Client: The target is the prophage integrase IntA from Pseudidiomarina, possibly just one domain of it: MPRNTKPLSAREVSEAKPKDKEYNLSDGQGLHLRVKPSGKRVWIFNYFEPFTKRRRNLTLGTFPDLSLALAREKRQQNRELLAQDIDPISHRDEQFETKRAAANNTFKAGRV

The starting binder is this nanobody, numbered sequentially along its chain: EVQLVESGGGLVQAGGSLRLSCVASGIIFISDDMAWYRQPPGNERDWVATIDGDTTNYADSVKGRFTVSRDNAKNTLYLQMNSLEPEDTATYYCWDDNYQIWGQGTLVTVSS

Backbone model:
Amino acid sequence: MPRNTKPLSAREVSEAKPKDKEYNLSDGQGLHLRVKPSGKRVWIFNYFEPFTKRRRNLTLGTFPDLSLALAREKRQQNRELLAQDIDPISHRDEQFETKRAAANNTFKAGRV
Amino acid sequence: EVQLVESGGGLVQAGGSLRLSCVASGIIFISDDMAWYRQPPGNERDWVATIDGDTTNYADSVKGRFTVSRDNAKNTLYLQMNSLEPEDTATYYCWDDNYQIWGQGTLVTVSS
Repeated sequence: MPRNTKPLSAREVSEAKPKDKEYNLSDGQGLHLRVKPSGKRVWIFNYFEPFTKRRRNLTLGTFPDLSLALAREKRQQNRELLAQDIDPISHRDEQFETKRAAANNTFKAGRV
Repeated sequence: EVQLVESGGGLVQAGGSLRLSCVASGIIFISDDMAWYRQPPGNERDWVATIDGDTTNYADSVKGRFTVSRDNAKNTLYLQMNSLEPEDTATYYCWDDNYQIWGQGTLVTVSS
């Protein structure tokens, strides 16, 4: 018998309904669809930080803007970071700072 | 090192107001689910409020009196507490769901 974690179907994702409390639907290997009481459906990658082994939740995006297929692609990218002992949430923060710095420089350089 | 540091607690008379702050270092608040909790003396930690993007939720006991907000430019989460009651006496903690970390807490004492 395979493990009890079965991948989500596109239908399960599209038909997920809000409840009084938020809940999660697992796609396996750390990927979850978090369904909030508001009806918002958010892709979460749950993992252990490589060195401290503390649990982390990385927000990948919101359904339907981020499809199941794209969420799985982002899961794989983050699993590749983990394989290199790179913390995905720290990597996200570094990328955000880089984009913010570039936007400031572009804005500054564009009009003098 | 990721840290959350609460401030703004103190002694206040019933009916008064306080604004609590939670400053994050090494965290980007843009996508994080954040929350306030409180621990009354001799009791367990209770949920107070949650902020997720622009969506806020409150415990029934504080609804209408407390407002959670954030300033991502300052990496700061706020809790505005109005019409304070002696039952609001507690140590207040902020929580980041992505990093799965607590702050150290700030004590609020409401006297009659």

Consultant: The site combines target strands bearing Arg34, Lys36, Lys40, Ile44 and Arg54 through Thr59 with a helical surface bearing Ile89, Arg92, Asp93, Phe96 and Glu97. Every structure and binding verdict here comes from computation, not experiment. Each candidate is compared with the template, the best design so far.

Client: In the binder's CDR3, Tyr99 rests against target Arg56 and Ile89 and hydrogen-bonds to Asp93. What does Y99E do?

Consultant: It scores far below the template, with no reliable pose. Glutamate probably cannot replace the ring's packing, and may be repelled by Asp93.

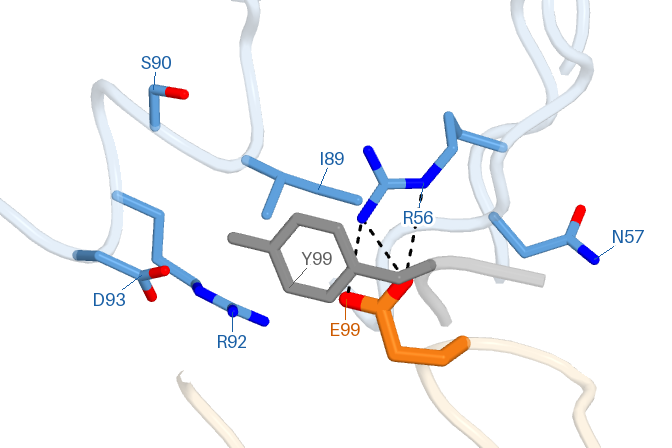
Y99E near target Arg56, Ile89 and Asp93, with the old side chain gray, the new one orange and target residues blue. Throughout, dashed lines are the polar contacts of just the one model drawn; some don't hold up in repeat predictions, and the text doesn't count them.

Client: And D97T/N98Y/Q100T? Asp97 pairs with target Arg34, Asn98 hydrogen-bonds to Asn57 and Thr59, and Gln100 lies against Arg55.

Consultant: The set is predicted to be strongly deleterious. No dependable placement emerges, perhaps because a salt bridge and several hydrogen bonds are disturbed together.

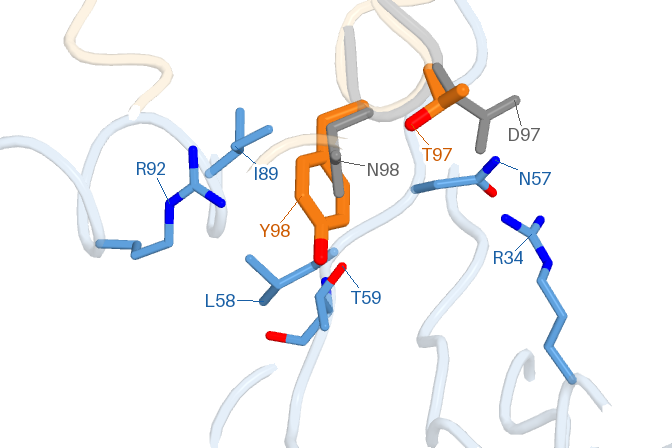
D97T and N98Y overlaid on the template's pose, near target Arg34, Asn57 and Thr59.

Client: What about I28L/S31A/Q100I? In CDR1, Ile28 touches target Phe96 and Ser31 touches Thr59, while Gln100 meets Arg55.

Consultant: This outperforms in silico and becomes the template. Ile100 spreads across target Arg55, Arg56 and Asn57, plausibly suiting their side-chain carbons, while Leu28 and Ala31 only graze the helix. Binder Asp33 trades its Lys36 salt bridge for a hydrogen bond to Thr59. No single mutation can take the credit.

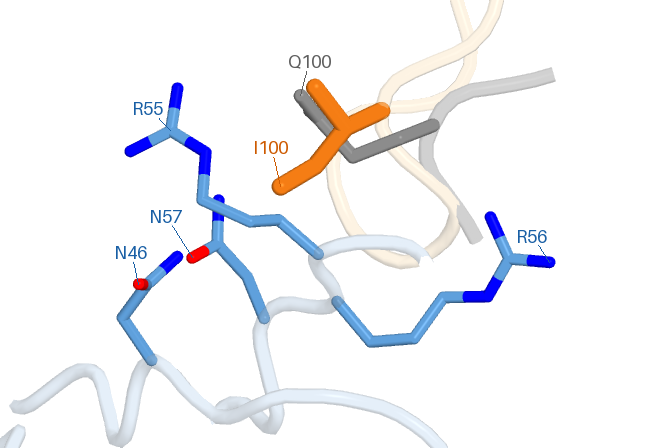
Q100I beside target Arg55, Arg56 and Asn57.

Client: Take F29L/I30V/D97Y. Phe29 has no lasting contact, Ile30 leans on target Phe96, and Asp97 still pairs with Arg34.

Consultant: It scores above the template and replaces it. Tyr97 lies against target Arg34, Ile44 and Asn57, hydrogen-bonding to Arg34 and Asn57. Val30 keeps Phe96, and Leu29 stays uninvolved. The ring's broader contact may outweigh the lost salt bridge, though it is not tested alone.

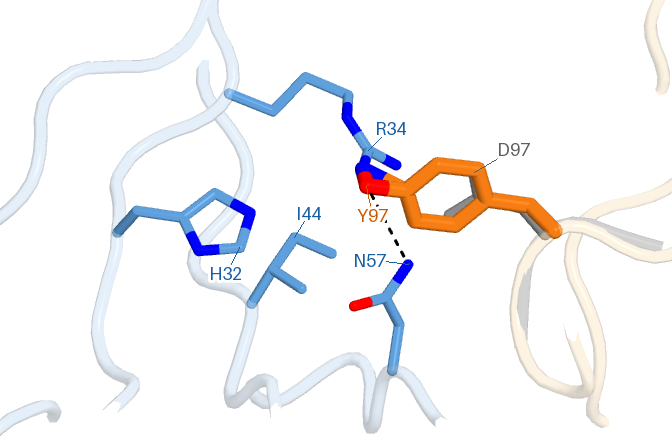
D97Y among target Arg34, Ile44 and Asn57.

Client: How does D52T/Y97S/I100L fare? CDR2's Asp52 bridges target Lys36 and Lys40, Tyr97 covers Arg34, and Ile100 sits on Arg55 and Arg56.

Consultant: It underperforms heavily in silico, and its position is uncertain. Losing both the charge and the ring is a likely cause.

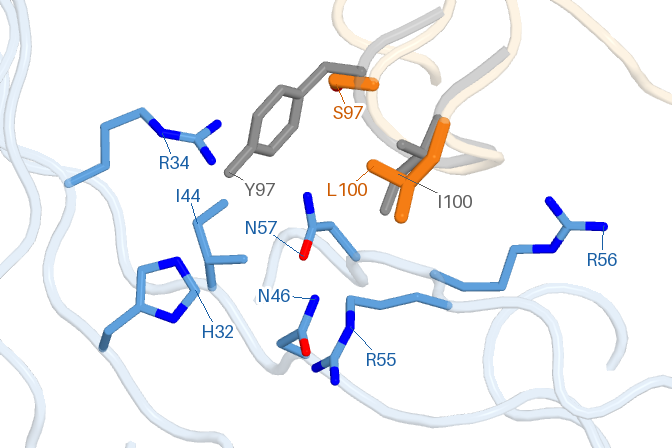
Y97S and I100L overlaid on the template's pose, near target Arg34, Ile44 and Arg55.

Client: And D52R/Y97P/I101L? That alters the same aspartate and tyrosine, plus Ile101, which just brushes target Arg56.

Consultant: The prediction is strongly deleterious, without a trustworthy complex. Arginine would face two target lysines, and proline could distort the loop.

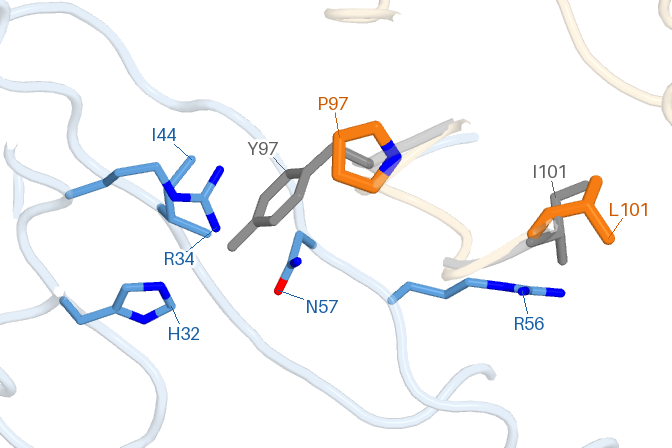
Y97P and I101L overlaid on the template's pose, near target Arg34, Arg56 and Asn57.

Client: L28I/Y97D/I100Q restores three starting residues. Leu28 now contacts target Asp93 and Phe96, Tyr97 Arg34, Ile44 and Asn57, and Ile100 Arg55 and Arg56.

Consultant: It scores below the template. Asp97 regains the Arg34 salt bridge and Ile28 adds target Glu97, but Gln100 hardly reaches Arg55. Reduced CDR3 packing seems the likelier cost.

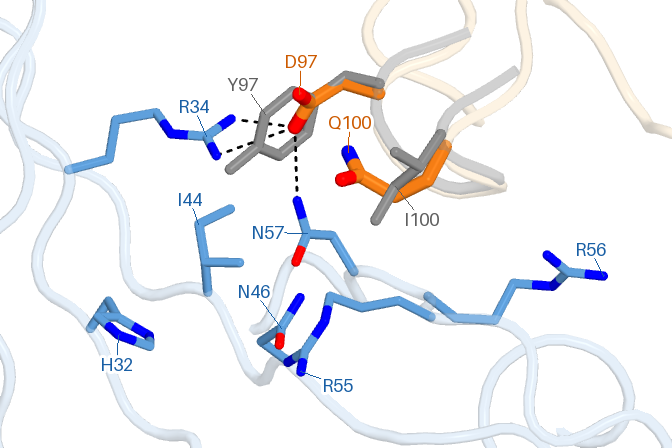
Y97D and I100Q near target Arg34, Ile44 and Arg55.

Client: What of L28F/V30W/Y99S? Leu28 and Val30 share target Phe96, and Tyr99 lies on Arg56 and Ile89.

Consultant: It falls far below the template, with no settled pose. The bulky rings may crowd the helix, or losing Tyr99 may suffice.

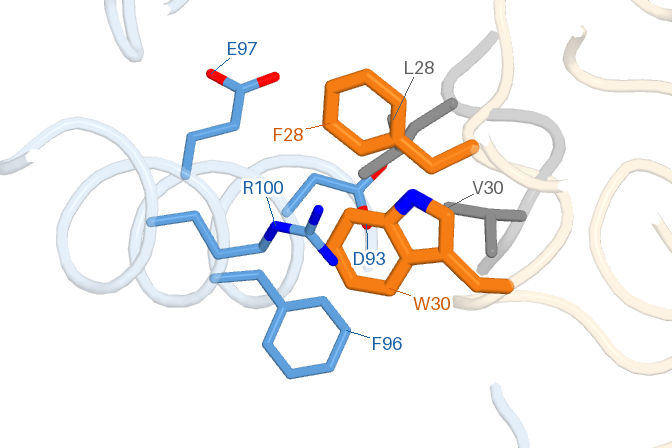
L28F and V30W near target Asp93, Phe96 and Glu97.

Client: And I100P alone, where isoleucine rests on target Arg55 and Arg56?

Consultant: That is predicted to be highly deleterious. The binder finds no convincing position; proline probably sacrifices packing and constrains the backbone beside the target strand.

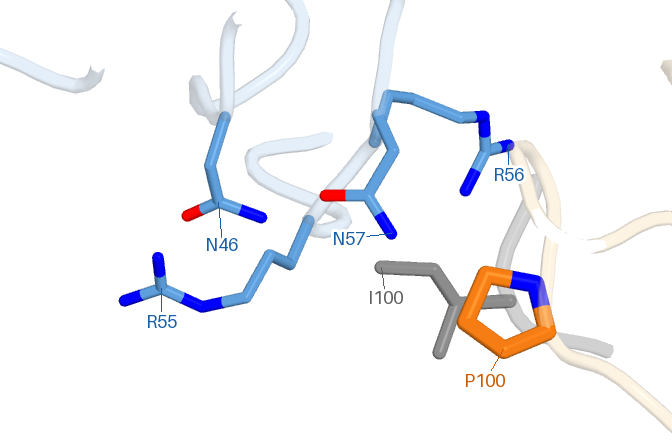
I100P beside target Arg55, Arg56 and Asn57.

Client: Consider Y97H/Y99R/I100K, replacing the residues that cover target Arg34, Arg56 and Arg55.

Consultant: In silico it underperforms by a wide margin and yields no reliable pose. Added positive charge presumably repels this arginine-rich surface.

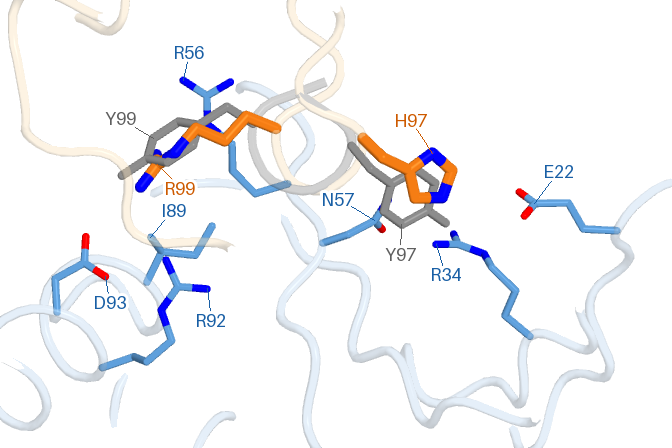
Y97H and Y99R overlaid on the template's pose, near target Arg34, Arg56 and Ile89.

Client: How about L28I/Y97E/I100F? The old residues contact the target's Phe96, Arg34 and Arg55, respectively.

Consultant: It scores below the template. Ile28 and Phe100 both keep packing. Glu97 on the binder pairs with target Arg34 but approaches the like-charged Glu22 and loses Ile44 and Asn57, which may explain the drop.

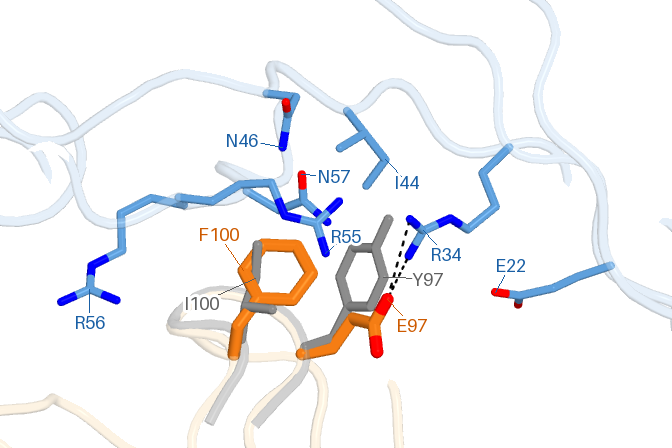
Y97E and I100F near target Glu22, Arg34 and Arg55.

Client: And L28V/D52L/Y97L? Leu28 meets the target helix, Asp52 the two lysines, and Tyr97 Arg34 and Asn57.

Consultant: These are predicted to be strongly deleterious together, leaving the pose unresolved. Leucine can supply neither aspartate's salt bridges nor tyrosine's side-chain hydrogen bonds, a plausible reason.

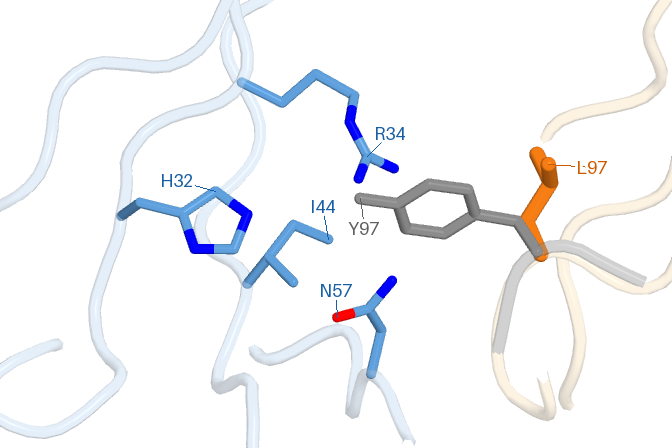
Y97L overlaid on the template's pose, near target Arg34, Ile44 and Asn57.

Client: What about L28Q/D52A/T55Y? Leu28 touches target Phe96, Asp52 holds both lysines, and Thr55 skims Lys40.

Consultant: It scores far lower, with no credible placement. Every Asp52 replacement has fared this way, suggesting its charge matters, though other mutations always accompany it.

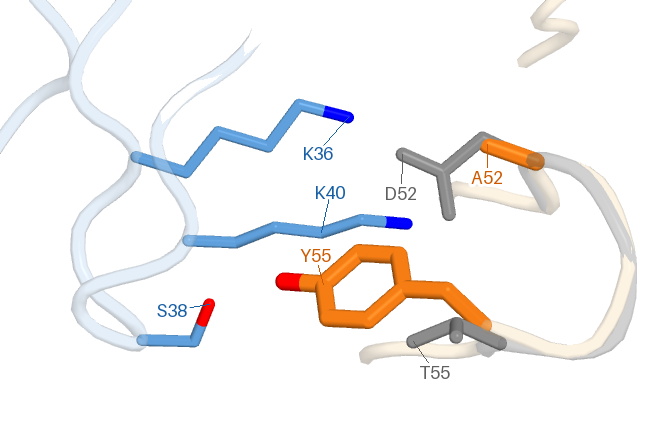
D52A and T55Y overlaid on the template's pose, near target Lys36 and Lys40.

Client: Ala31 hydrogen-bonds through its backbone to target Arg92. What does A31T do?

Consultant: It is predicted to be neutral, so the template stays. Thr31 adds hydrogen bonds to target Arg92 and Asp93 and touches Phe96, and binder Asp33 regains Lys36. However, Leu28 loses Phe96, so the changes may cancel.

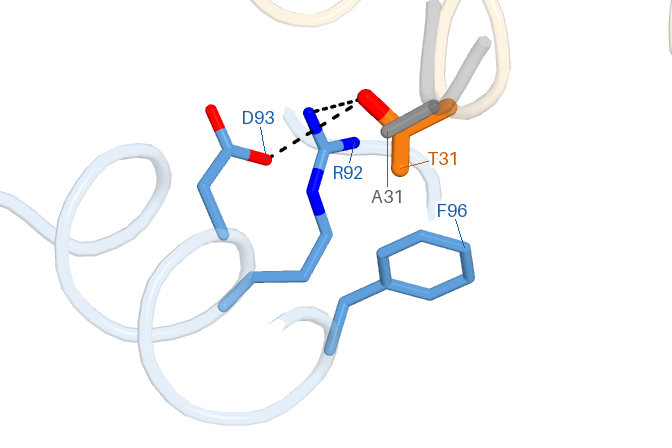
A31T beside target Arg92, Asp93 and Phe96.

Client: And A31M/N98D/I100S? Ala31 bonds to target Arg92, Asn98 to Asn57 and Thr59, and Ile100 lies on Arg55 and Arg56.

Consultant: It greatly underperforms in silico, without a dependable pose. Aspartate lacks asparagine's side-chain hydrogen-bond donor and serine offers little packing; either could contribute.

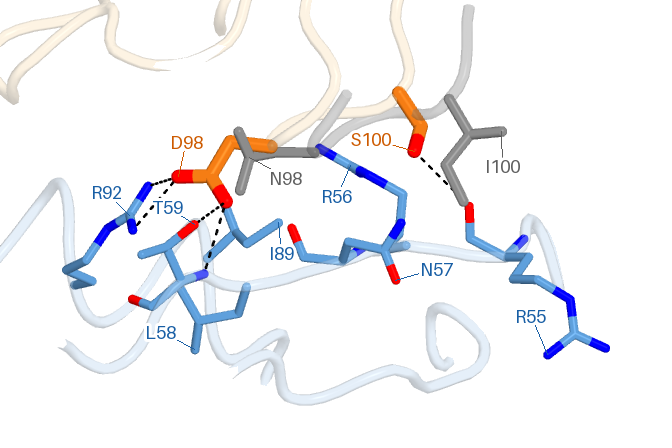
N98D and I100S near target Arg55, Asn57 and Thr59.

Client: In the template, Asp33 only grazes target Lys36 and Thr59. What about D33E?

Consultant: It is predicted to be beneficial and is kept. Glu33 forms salt bridges with target Arg34 and Lys36, probably because the extra carbon lets the same charge reach both.

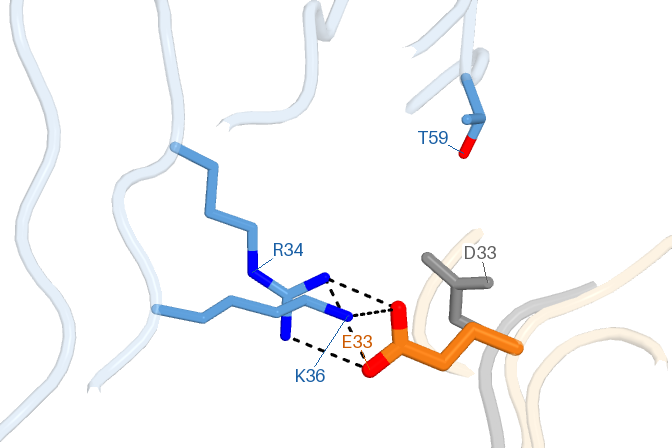
D33E near target Arg34, Lys36 and Thr59.

Client: Which design comes out best overall?

Consultant: The one carrying I28L/F29L/I30V/S31A/D33E/D97Y/Q100I, which scores far above the start and has a confidently predicted interface: EVQLVESGGGLVQAGGSLRLSCVASGILLVADEMAWYRQPPGNERDWVATIDGDTTNYADSVKGRFTVSRDNAKNTLYLQMNSLEPEDTATYYCWDYNYIIWGQGTLVTVSS

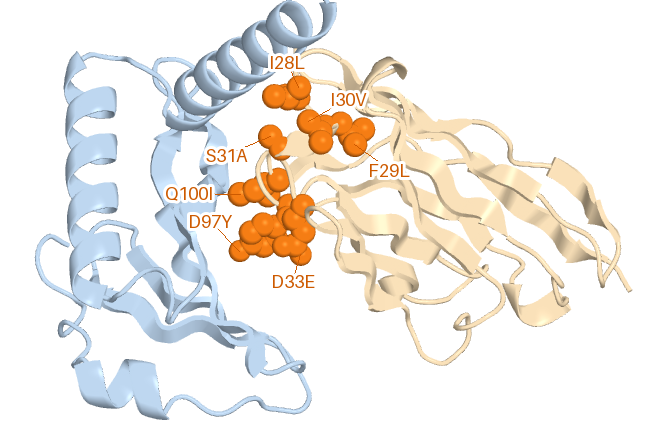
The final complex, with the target pale blue, the binder pale orange and side chains differing from the start as orange spheres.

Client: So what does this target want from a binder?

Consultant: The predictions favor acids facing its basic residues: Glu33 for target Arg34 and Lys36, Asp52 for Lys36 and Lys40, and the unvaried Asp32 for Arg92. In CDR3 they favor packing along the target strand, with Tyr97 on Arg34 and Asn57, Tyr99 on Arg56 and Ile89, and hydrophobic Ile100 on Arg55 through Asn57, while Asn98 hydrogen-bonds to Asn57 and Thr59. Moderate aliphatic residues at binder positions 28 and 30 suit target Phe96, and 31 accepts alanine or threonine.

They disfavor glutamate at 99 and proline at 100, each tested alone. On weaker evidence from combined mutations, they also argue against removing Asp52, replacing Asn98 or Tyr97, or adding positive charge to CDR3.